Target, a DUF600 family protein from an unclassified Agarivorans: MDQNSVELLQKIFEIIDSDLSSKGFDYLRFEYSCLRWDGLGMKECSLTFHDDEGLHEDCSIEDHKIHFLFDDLHREMKDRGEDWKSCFIIFEQGKVKTRFGYEENPPPW

Starting binder, a nanobody: QVQLQESGGGLVQAGGSLRLSCAASGSTSSFLGMGWYRQAPGKQREFVAISFSGSPRYAGSVKGRFTISRDNAKNTVYLQMNSLEPEDTAVYYCNVVVINEDYWGQGTQVTVSA

Predicted starting complex, target first:
């Protein structure tokens, strides 16, 4: 993965971490997903995380810059031949991992 | 290439305190954070604490007893370990966190006697 894409992913992570921290969540694990339907001009992003109280699903991030960062990430990667349709950012056990899917996503309806 | 140097380990009695340090040197563009893992004899390496630019994260077993802090100007992370228990005995490893990558130090031994 090129350095520009890594830097964009790190900025995205920092927004997620900052948002959860500002809300007082002491998370143990999170997964942030960004699904794209480019033919529909649509994008769906969601956050799921765990803390000591359990699972929190379908959470939103207040800092809307995150959406522009994912668009920049997609553009940067697509220009290098990586036209991903899904992106996952996962924090677990002190590690930050990414996963990209290249298959079309099921319709959102 | 990043090089990590841990220090501050040693022998301490239960209830005591130690402060670990880790300095990062070498060439790397940026870090998400720095942190600590530990490995007790016969066990897998486990997460202890990590310092991101925002808030630190801790393993449940050390929360309230350990405090991580970072000096970005020196690329150095610290682990203040208070109220140490024999179960905290392990080799403590410094870690630098980058997306999808990890860089590890050589480790420093912490031994907590009853």
């Amino acid at each position: 993965m090129d350095q520009n894409s890594v830097e964009l992913l790190q900025k995205i992570f920092e927004i997620i971490d900052s948002d959860l921290s500002s809300k007082g969540f002491d998370y143990l694990r999170f997964e942030y997903s960004c699904l794209r339907w480019d033919g529909l001009g649509m994008k769906e992003c969601s956050l799921t995380f765990h803390d000591d109280e359990g699972l929190h699903e379908d959470c939103s991030i207040e800092d809307h810059k995150i959406h522009f960062l994912f668009d920049d990430l997609h553009r940067e990667m697509k220009d290098r031949g990586e036209d991903w349709k899904s992106c996952f950012i996962i924090f677990e056990q002190g590690k930050v991992k990414t996963r990209f899917g290249y298959e079309e996503n099921p319709p959102p309806w | 290439q990043v090089q990590l140097q841990e220090s501050g380990g040693g022998l301490v009695q239960a209830g005591g305190s130690l402060r670990l340090s880790c300095a990062a040197s070498g060439s790397t563009s940026s870090f998400l954070g720095m942190g600590w893992y530990r490995q007790a004899p016969g066990k897998q390496r486990e997460f202890v604490a990590i310092s991101f630019s925002g808030s630190p994260r801790y393993a449940g077993s050390v929360k309230g007893r350990f405090t991580i802090s970072r000096d970005n100007a020196k690329n150095t992370v610290y682990l203040q370990m208070n109220s140490l228990e024999p179960e905290d005995t392990a080799v403590y490893y410094c870690n630098v966190v980058v997306i999808n990558e990890d860089y590890w130090g050589q480790g420093t031994q912490v031994t907590v006697s009853a």

The site combines a helical face of the target (V6 to S22), the stretch from F25 to L28, and a hairpin (F91 to T98) that turns at Q93 and G94. Initially, the binder's CDR1 lies against the helix, CDR2 reaches target F13, D26 and F91, and CDR3 pairs with the backbone of target V96. Numbering is sequential along each chain and follows no antibody scheme. All structures and outcomes here are computed predictions, untested by experiment.

## Mutant 1

The starting design, which is the first baseline, receives S to T at position 29, L to I at position 32 and I to R at position 99. Binder S29 hydrogen-bonds to target Q3, L32 rests on target Q10, F13 and V96, and I99 on target L9, Q10 and V96.

Computed binding goes down sharply. The pose shifts: binder T29 loses its contact, I32 leaves target F13, R99 only grazes target M1, and N100 no longer pairs with target V96. A charged arginine probably suits this largely nonpolar patch poorly, although its effect is not isolated.

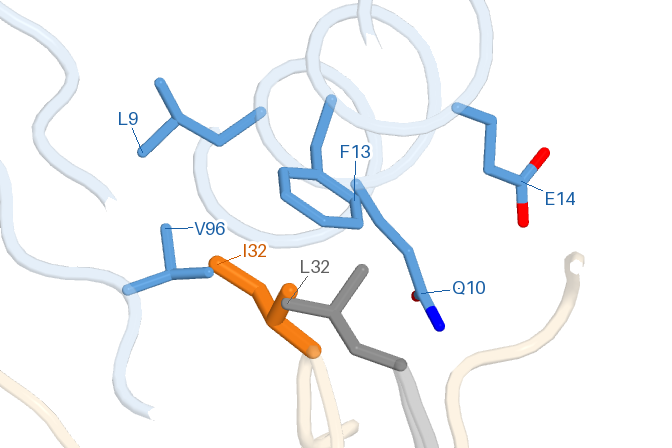
L to I at position 32, with the old side chain gray, the new one orange, and target L9, Q10, F13, E14 and V96 blue. Here and below, any dashes link polar atoms that lie close in one sampled model; a bond that most other predictions lack is treated as absent in the text.

## Mutant 2

The mutation is V to P at position 97, in CDR3, where valine only brushes target G94 and V96.

It is predicted to strengthen binding and joins the baseline. Proline itself makes little contact, but binder I99 moves toward target V6 and the S29 backbone gains a hydrogen bond to target Q10. Proline's restricted backbone may favor a useful loop shape.

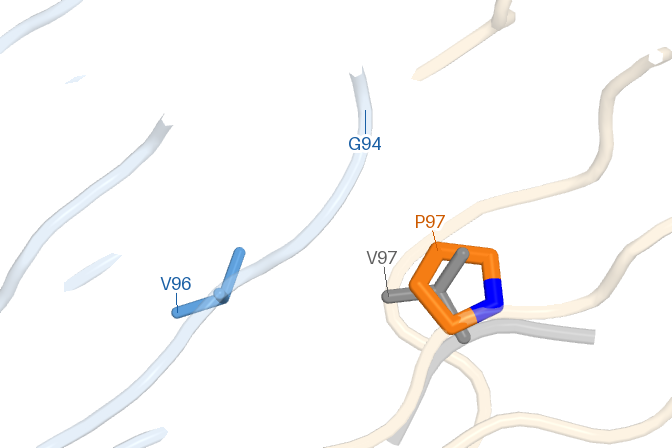
V to P at position 97, beside target G94 and V96.

## Mutant 3

CDR2 receives I to V at position 50 and F to Y at position 52. Binder I50 lies against target G94, and F52 against target F13 and F91.

The pair is predicted to be very harmful. Binder V50 nearly loses contact, while Y52 keeps both aromatic partners, reaches target V96 and hydrogen-bonds to the target G94 backbone. These contacts do not explain so large a loss, though burying a hydroxyl may be costly.

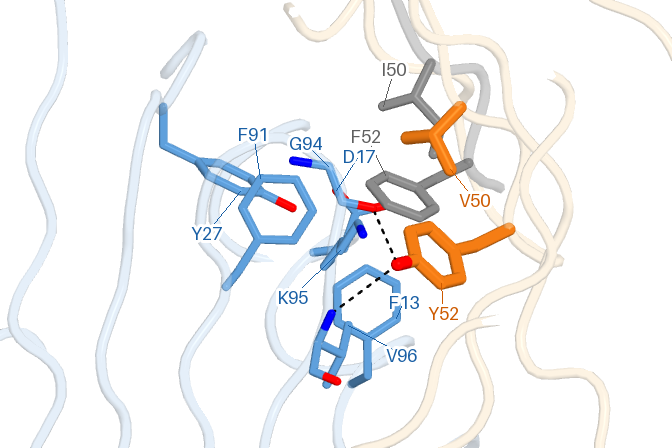
F to Y at position 52 and I to V at position 50, with target F13, F91, G94 and V96.

## Mutant 4

This mutant combines S to G at position 30, G to S at position 54 and N to D at position 100. The backbones of binder S30 and G54 hydrogen-bond to target Q10 and D17, respectively. Binder N100 bonds to target V96 and T98 and touches target K97.

Computed binding is essentially unchanged, and the baseline stays. Binder G30 loses its bond, S54 bonds to target D17 and S21, and D100 preserves the strand pairing. Small gains and losses may cancel.

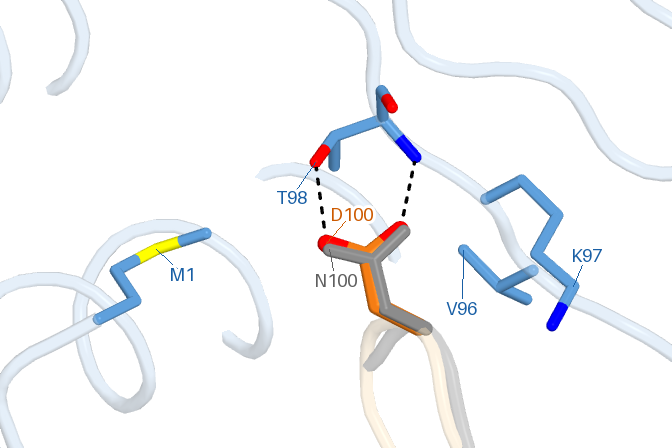
N to D at position 100, with target M1, V96, K97 and T98.

## Mutant 5

The mutations are F to Y at position 31, I to V at position 50 and I to V at position 99. Binder F31 skims target Q10, I50 touches target G94, and I99 covers target V6 and L9.

Together they are predicted to diminish binding. Binder Y31 remains peripheral, V50 draws back from target G94, and V99 retains only target L9. Each valine is one carbon smaller than isoleucine, so reduced packing is a plausible cause.

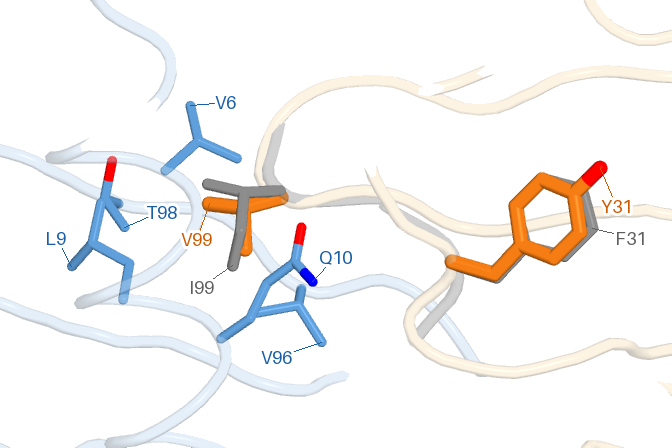
I to V at position 99 and F to Y at position 31, with target V6, L9 and Q10.

## Mutant 6

N to D at position 100 is now made alone. The asparagine pairs with the target V96 backbone, touches target K97 and hydrogen-bonds to target T98.

The mutation is predicted to be harmless, but is not adopted. Aspartate keeps these interactions and also rests against target T98. Its similar shape probably lets it do the same job despite the added charge.

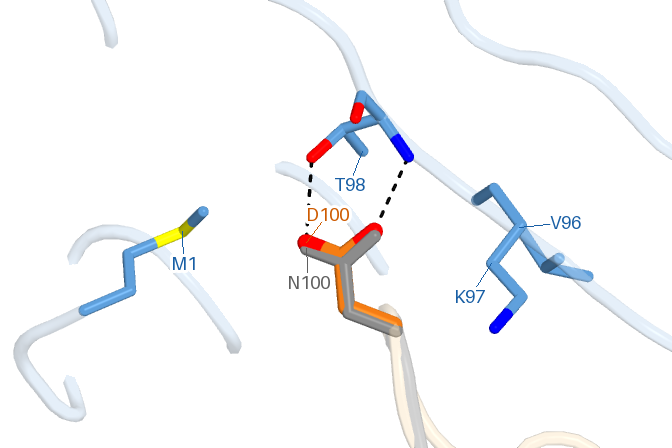
N to D at position 100, beside target V96, K97 and T98.

## Mutant 7

L to W at position 32 accompanies R to Q at position 57. Binder L32 touches target Q10 and V96. Binder R57, in CDR2, forms a salt bridge with target D26, hydrogen-bonds to target S21 and F25, and lies against target Y27.

This mutant is far inferior by the score. Binder W32 adds contact with target L9 and F13, whereas Q57 holds only target Y27. Losing arginine's polar network may be responsible, as may the bulk of tryptophan.

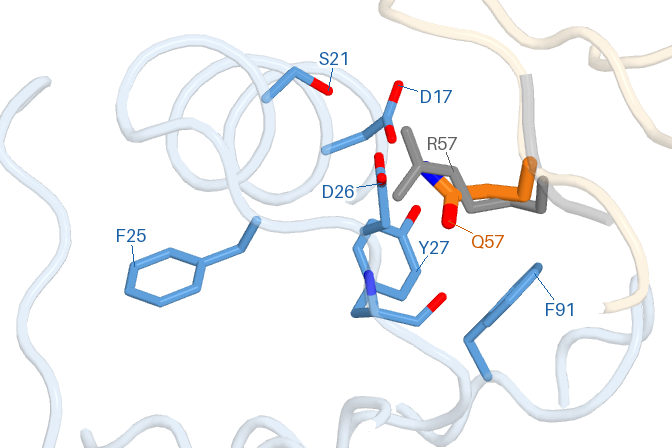
R to Q at position 57, with target D17, S21, F25, D26 and Y27.

## Mutant 8

P to N at position 56 replaces a CDR2 residue in marginal contact with target D26.

Computed binding holds steady, and the baseline keeps proline. Asparagine finds no lasting partner on the target, which suggests that this side chain contributes little to the interface.

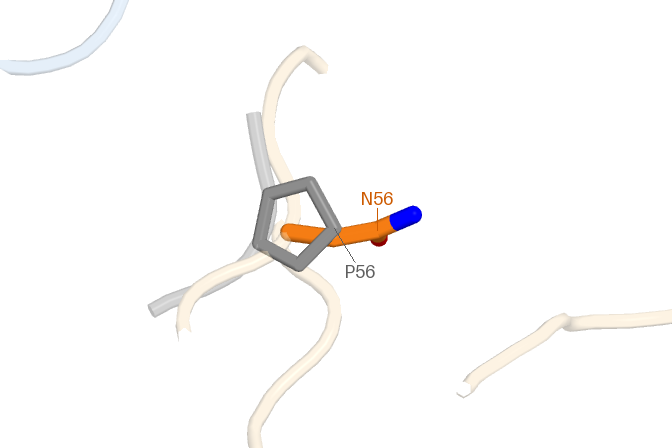
P to N at position 56, with no target residue near enough to draw.

## Mutant 9

The mutations are I to H at position 50, F to L at position 52 and D to T at position 102. Binder I50 touches target G94, F52 meets target F13 and F91, and D102, in CDR3, forms a salt bridge with target K95.

The combination is predicted to boost binding, and all three enter the baseline. Binder H50 has no stable contact, L52 lies on target F13 and D17, and T102 bonds to the target G94 backbone while resting against target K95. Framework residue Y37 also settles against the target's turn. A better fit around the hairpin may outweigh the lost salt bridge, but no single mutation can be credited.

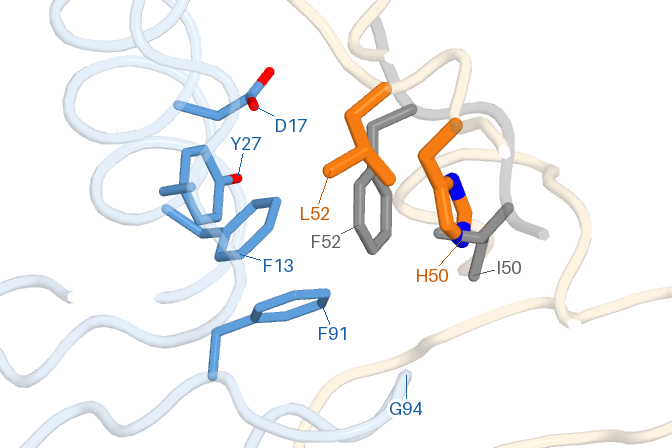
F to L at position 52 and I to H at position 50, with target F13, D17, F91 and G94.

## Mutant 10

R to K at position 57 is paired with N to D at position 100. Binder R57 now forms its salt bridge with target D17, touches target D26 and Y27, and bonds to the latter's backbone. Binder N100 bonds to target V96 and T98.

Computed binding goes down steeply. Binder D100 keeps its bonds, while K57 gains one to target S21 but loses the salt bridge and the backbone bond. Since aspartate was harmless on the earlier baseline, lysine is the likelier cause: its single amine cannot span partners as arginine's guanidinium group does.

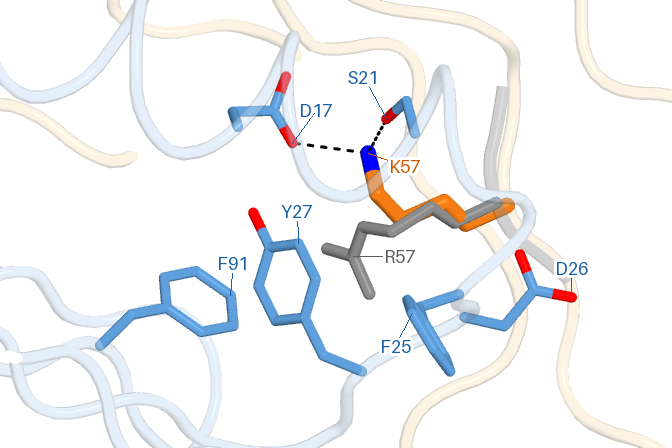
R to K at position 57, with target D17, S21, D26 and Y27.

## Mutant 11

This mutant carries L to Y at position 32 and G to H at position 54. Binder L32 sits on target Q10, F13 and V96, and the G54 backbone bonds to target D17.

The pair is predicted to weaken binding greatly. No reliable pose emerges, so new contacts cannot be assigned. Either ring might crowd the target helix.

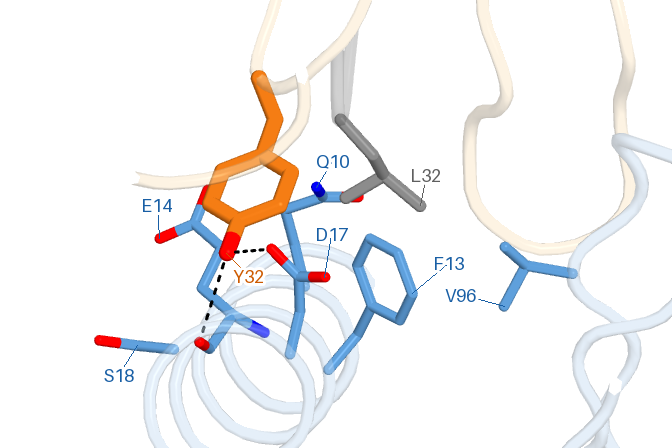
L to Y at position 32, with target Q10, F13, E14, D17 and V96.

## Mutant 12

G to S at position 54 is made alone, replacing the glycine whose backbone bonds to target D17.

The mutant is about level with the baseline by the score and is not carried forward. Binder S54 has no persistent contact, and neighboring S53 loses interactions with target E14 and D17, while the S29 backbone gains a bond to target Q10. A small side chain appears tolerable here.

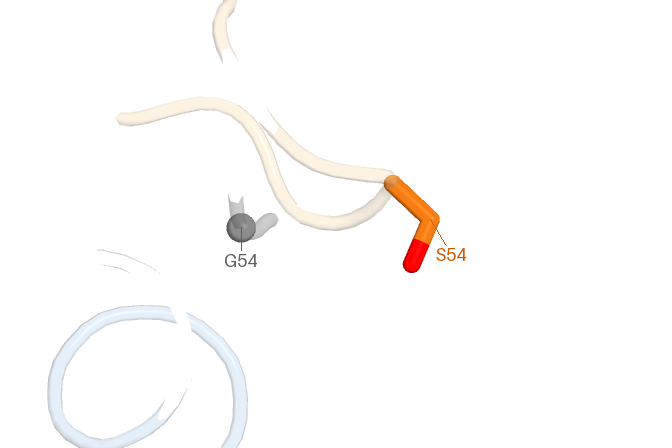
G to S at position 54, with the old binder laid onto the new pose and no target residue near enough to draw.

## Mutant 13

The mutations are G to L at position 54 and S to P at position 55. Binder G54 bonds to target D17, and S55 rests on target S21 and bonds to it through its own backbone.

They are predicted to be strongly harmful. The binder L54 backbone bonds to target S21 instead of D17, and P55 merely brushes target D26. A bulky residue followed by proline, which has no backbone NH, probably distorts this turn.

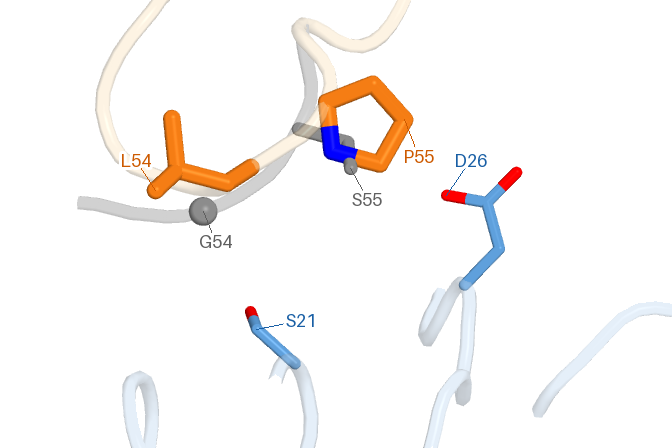
G to L at position 54 and S to P at position 55, near target S21 and D26, with the old binder laid onto the new pose.

## Mutant 14

CDR3 receives N to D at position 100 and E to G at position 101. Binder N100 bonds to target V96 and T98, whereas E101 scarcely reaches target V96.

Computed binding goes up, and both mutations join the baseline. Binder D100 keeps the bonds and adds packing against target T98, and G101 forms a new backbone hydrogen bond with target V96. Glycine's flexibility may let the strand pairing extend. The earlier neutral result for aspartate fits this reading, although glycine is not tested alone.

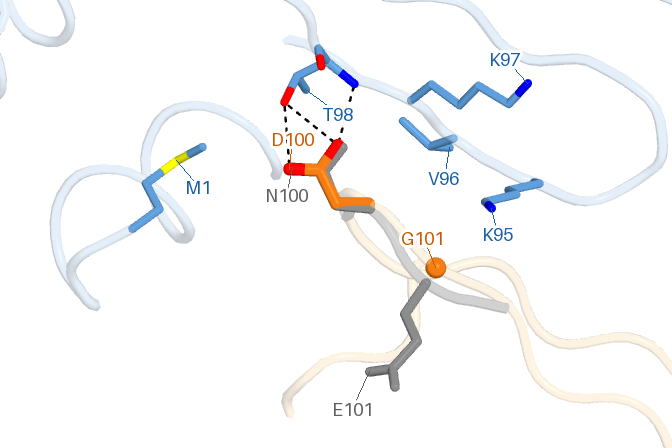
N to D at position 100 and E to G at position 101, along target K95, V96, K97 and T98.

## Mutant 15

This mutant combines S to V at position 53, P to T at position 97 and G to P at position 101. Binder S53 hydrogen-bonds to target E14, D17 and S18, P97 now touches target F91, and G101 pairs with target V96.

The set is predicted to diminish binding severely. Binder V53 stays against the helix but loses the hydroxyl's bonds, T97 trades target F91 for a bond to target G94, and P101 loses the pairing. Disruption at the helix, the strand or both could account for the drop.

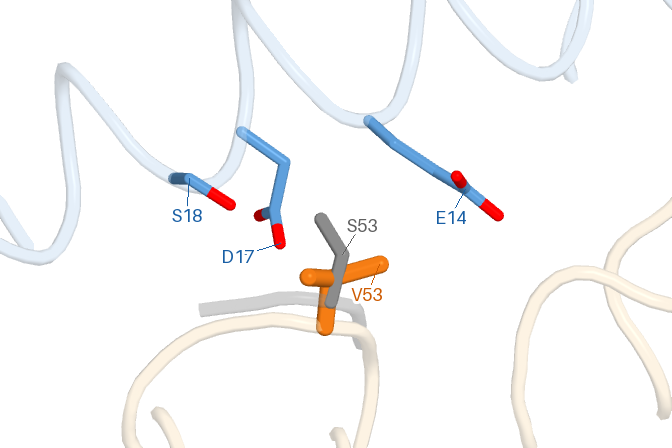
S to V at position 53, with target E14, D17 and S18.

## Mutant 16

S to Q at position 29 comes with Y to K at position 58. Binder S29 lightly touches target Q10, and the Y58 backbone bonds to target D26.

The result is inferior by the score. The binder Q29 backbone bonds to target Q10 as S30 lets go, and K58 has no stable contact. With one bond simply exchanged in CDR1, the loss at target D26 and the rearrangement of binder Y37 may matter more.

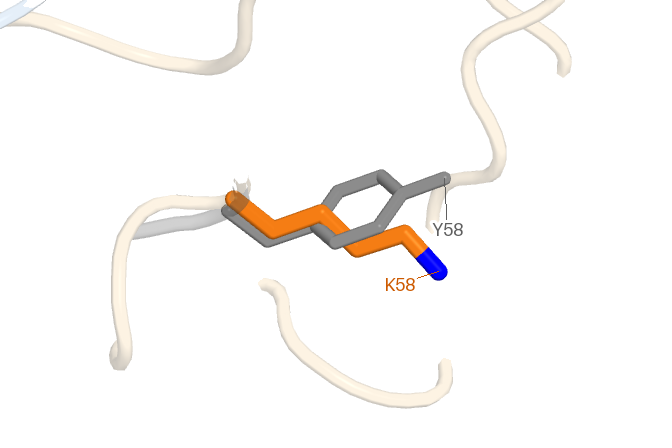
Y to K at position 58, with the old binder laid onto the new pose and no target residue near enough to draw.

## Mutant 17

The mutations are R to K at position 57 and Y to W at position 58. Binder R57 engages target D17, D26 and Y27, and the Y58 backbone bonds to target D26.

They are predicted to weaken binding substantially. Binder K57 forms a salt bridge with target D26 and touches target Y27 and F91, but loses target D17, while W58 disengages. This again suggests that positive charge alone cannot replace arginine, though tryptophan may contribute.

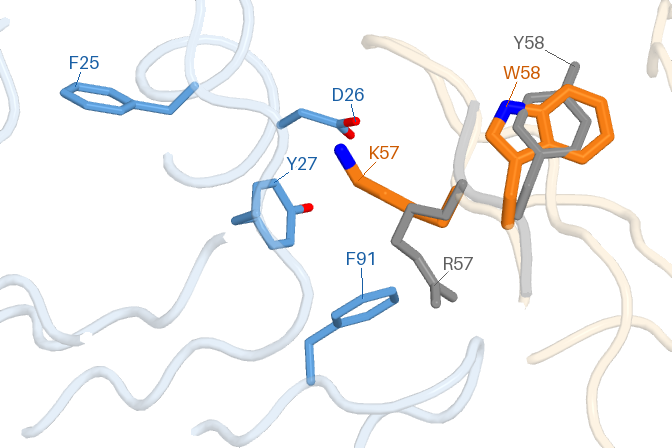
R to K at position 57 and Y to W at position 58, near target F25, D26, Y27 and F91, with the old binder laid onto the new pose.

## Mutant 18

R to M at position 57 is combined with D to G at position 100. Binder R57 links target D17, D26 and Y27, and D100 bonds to target V96 and T98.

Computed binding goes down. Binder M57 keeps only its packing against target Y27, and G100 makes no lasting contact. Lost polar interactions at either position are a likely reason, but the contacts do not explain why the drop is milder than in the lysine mutants.

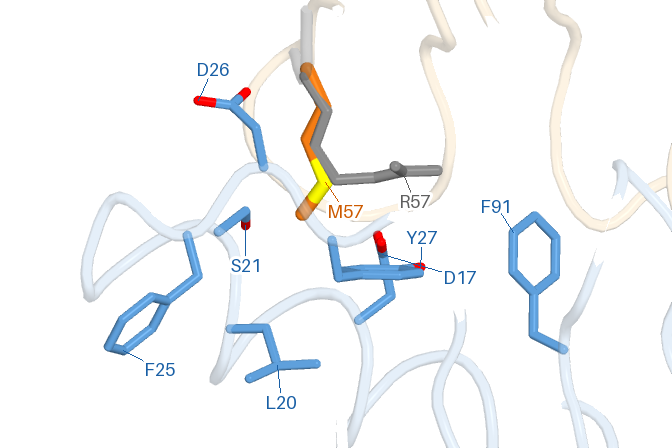
R to M at position 57, with target D17, S21, D26 and Y27.

## The best design and what the predictions favor

Mutant 14 is the best design, far superior to the start by the score, and its interface is modelled with confidence. It carries I to H at position 50, F to L at position 52, V to P at position 97, N to D at position 100, E to G at position 101 and D to T at position 102.

Its sequence: QVQLQESGGGLVQAGGSLRLSCAASGSTSSFLGMGWYRQAPGKQREFVAHSLSGSPRYAGSVKGRFTISRDNAKNTVYLQMNSLEPEDTAVYYCNVPVIDGTYWGQGTQVTVSA

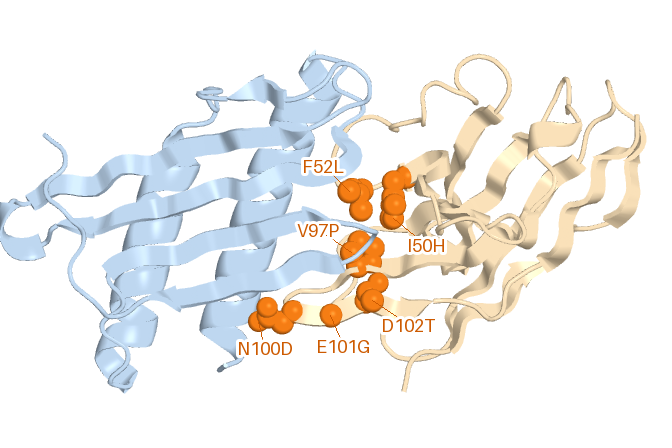
The whole final complex, with the target pale blue, the binder pale orange and side chains that differ from the start as orange spheres.

Against the target helix, the predictions favor medium-sized aliphatic side chains: binder L32 and L52 on target F13, and binder I99 on target V6 and L9. They also favor small residues at binder positions 53 to 55, with the S53 hydroxyl bonding to target D17 and S18. Arginine is preferred at position 57, where it joins target D17 to target Y27. Every mutant lacking it fares worse, although each carries another mutation too.

Along the target hairpin, the predictions favor proline at binder position 97 and asparagine or aspartate at 100 for target V96 and T98. Binder G101 extends the backbone pairing, and T102 and Y37 hold the turn at target G94. The changes to avoid, inferred from combined mutations, are large rings at binder position 32, bulky residues at 54, proline at 55 or 101, loss of the hydroxyl at 53, and a charged or shorter side chain at 99.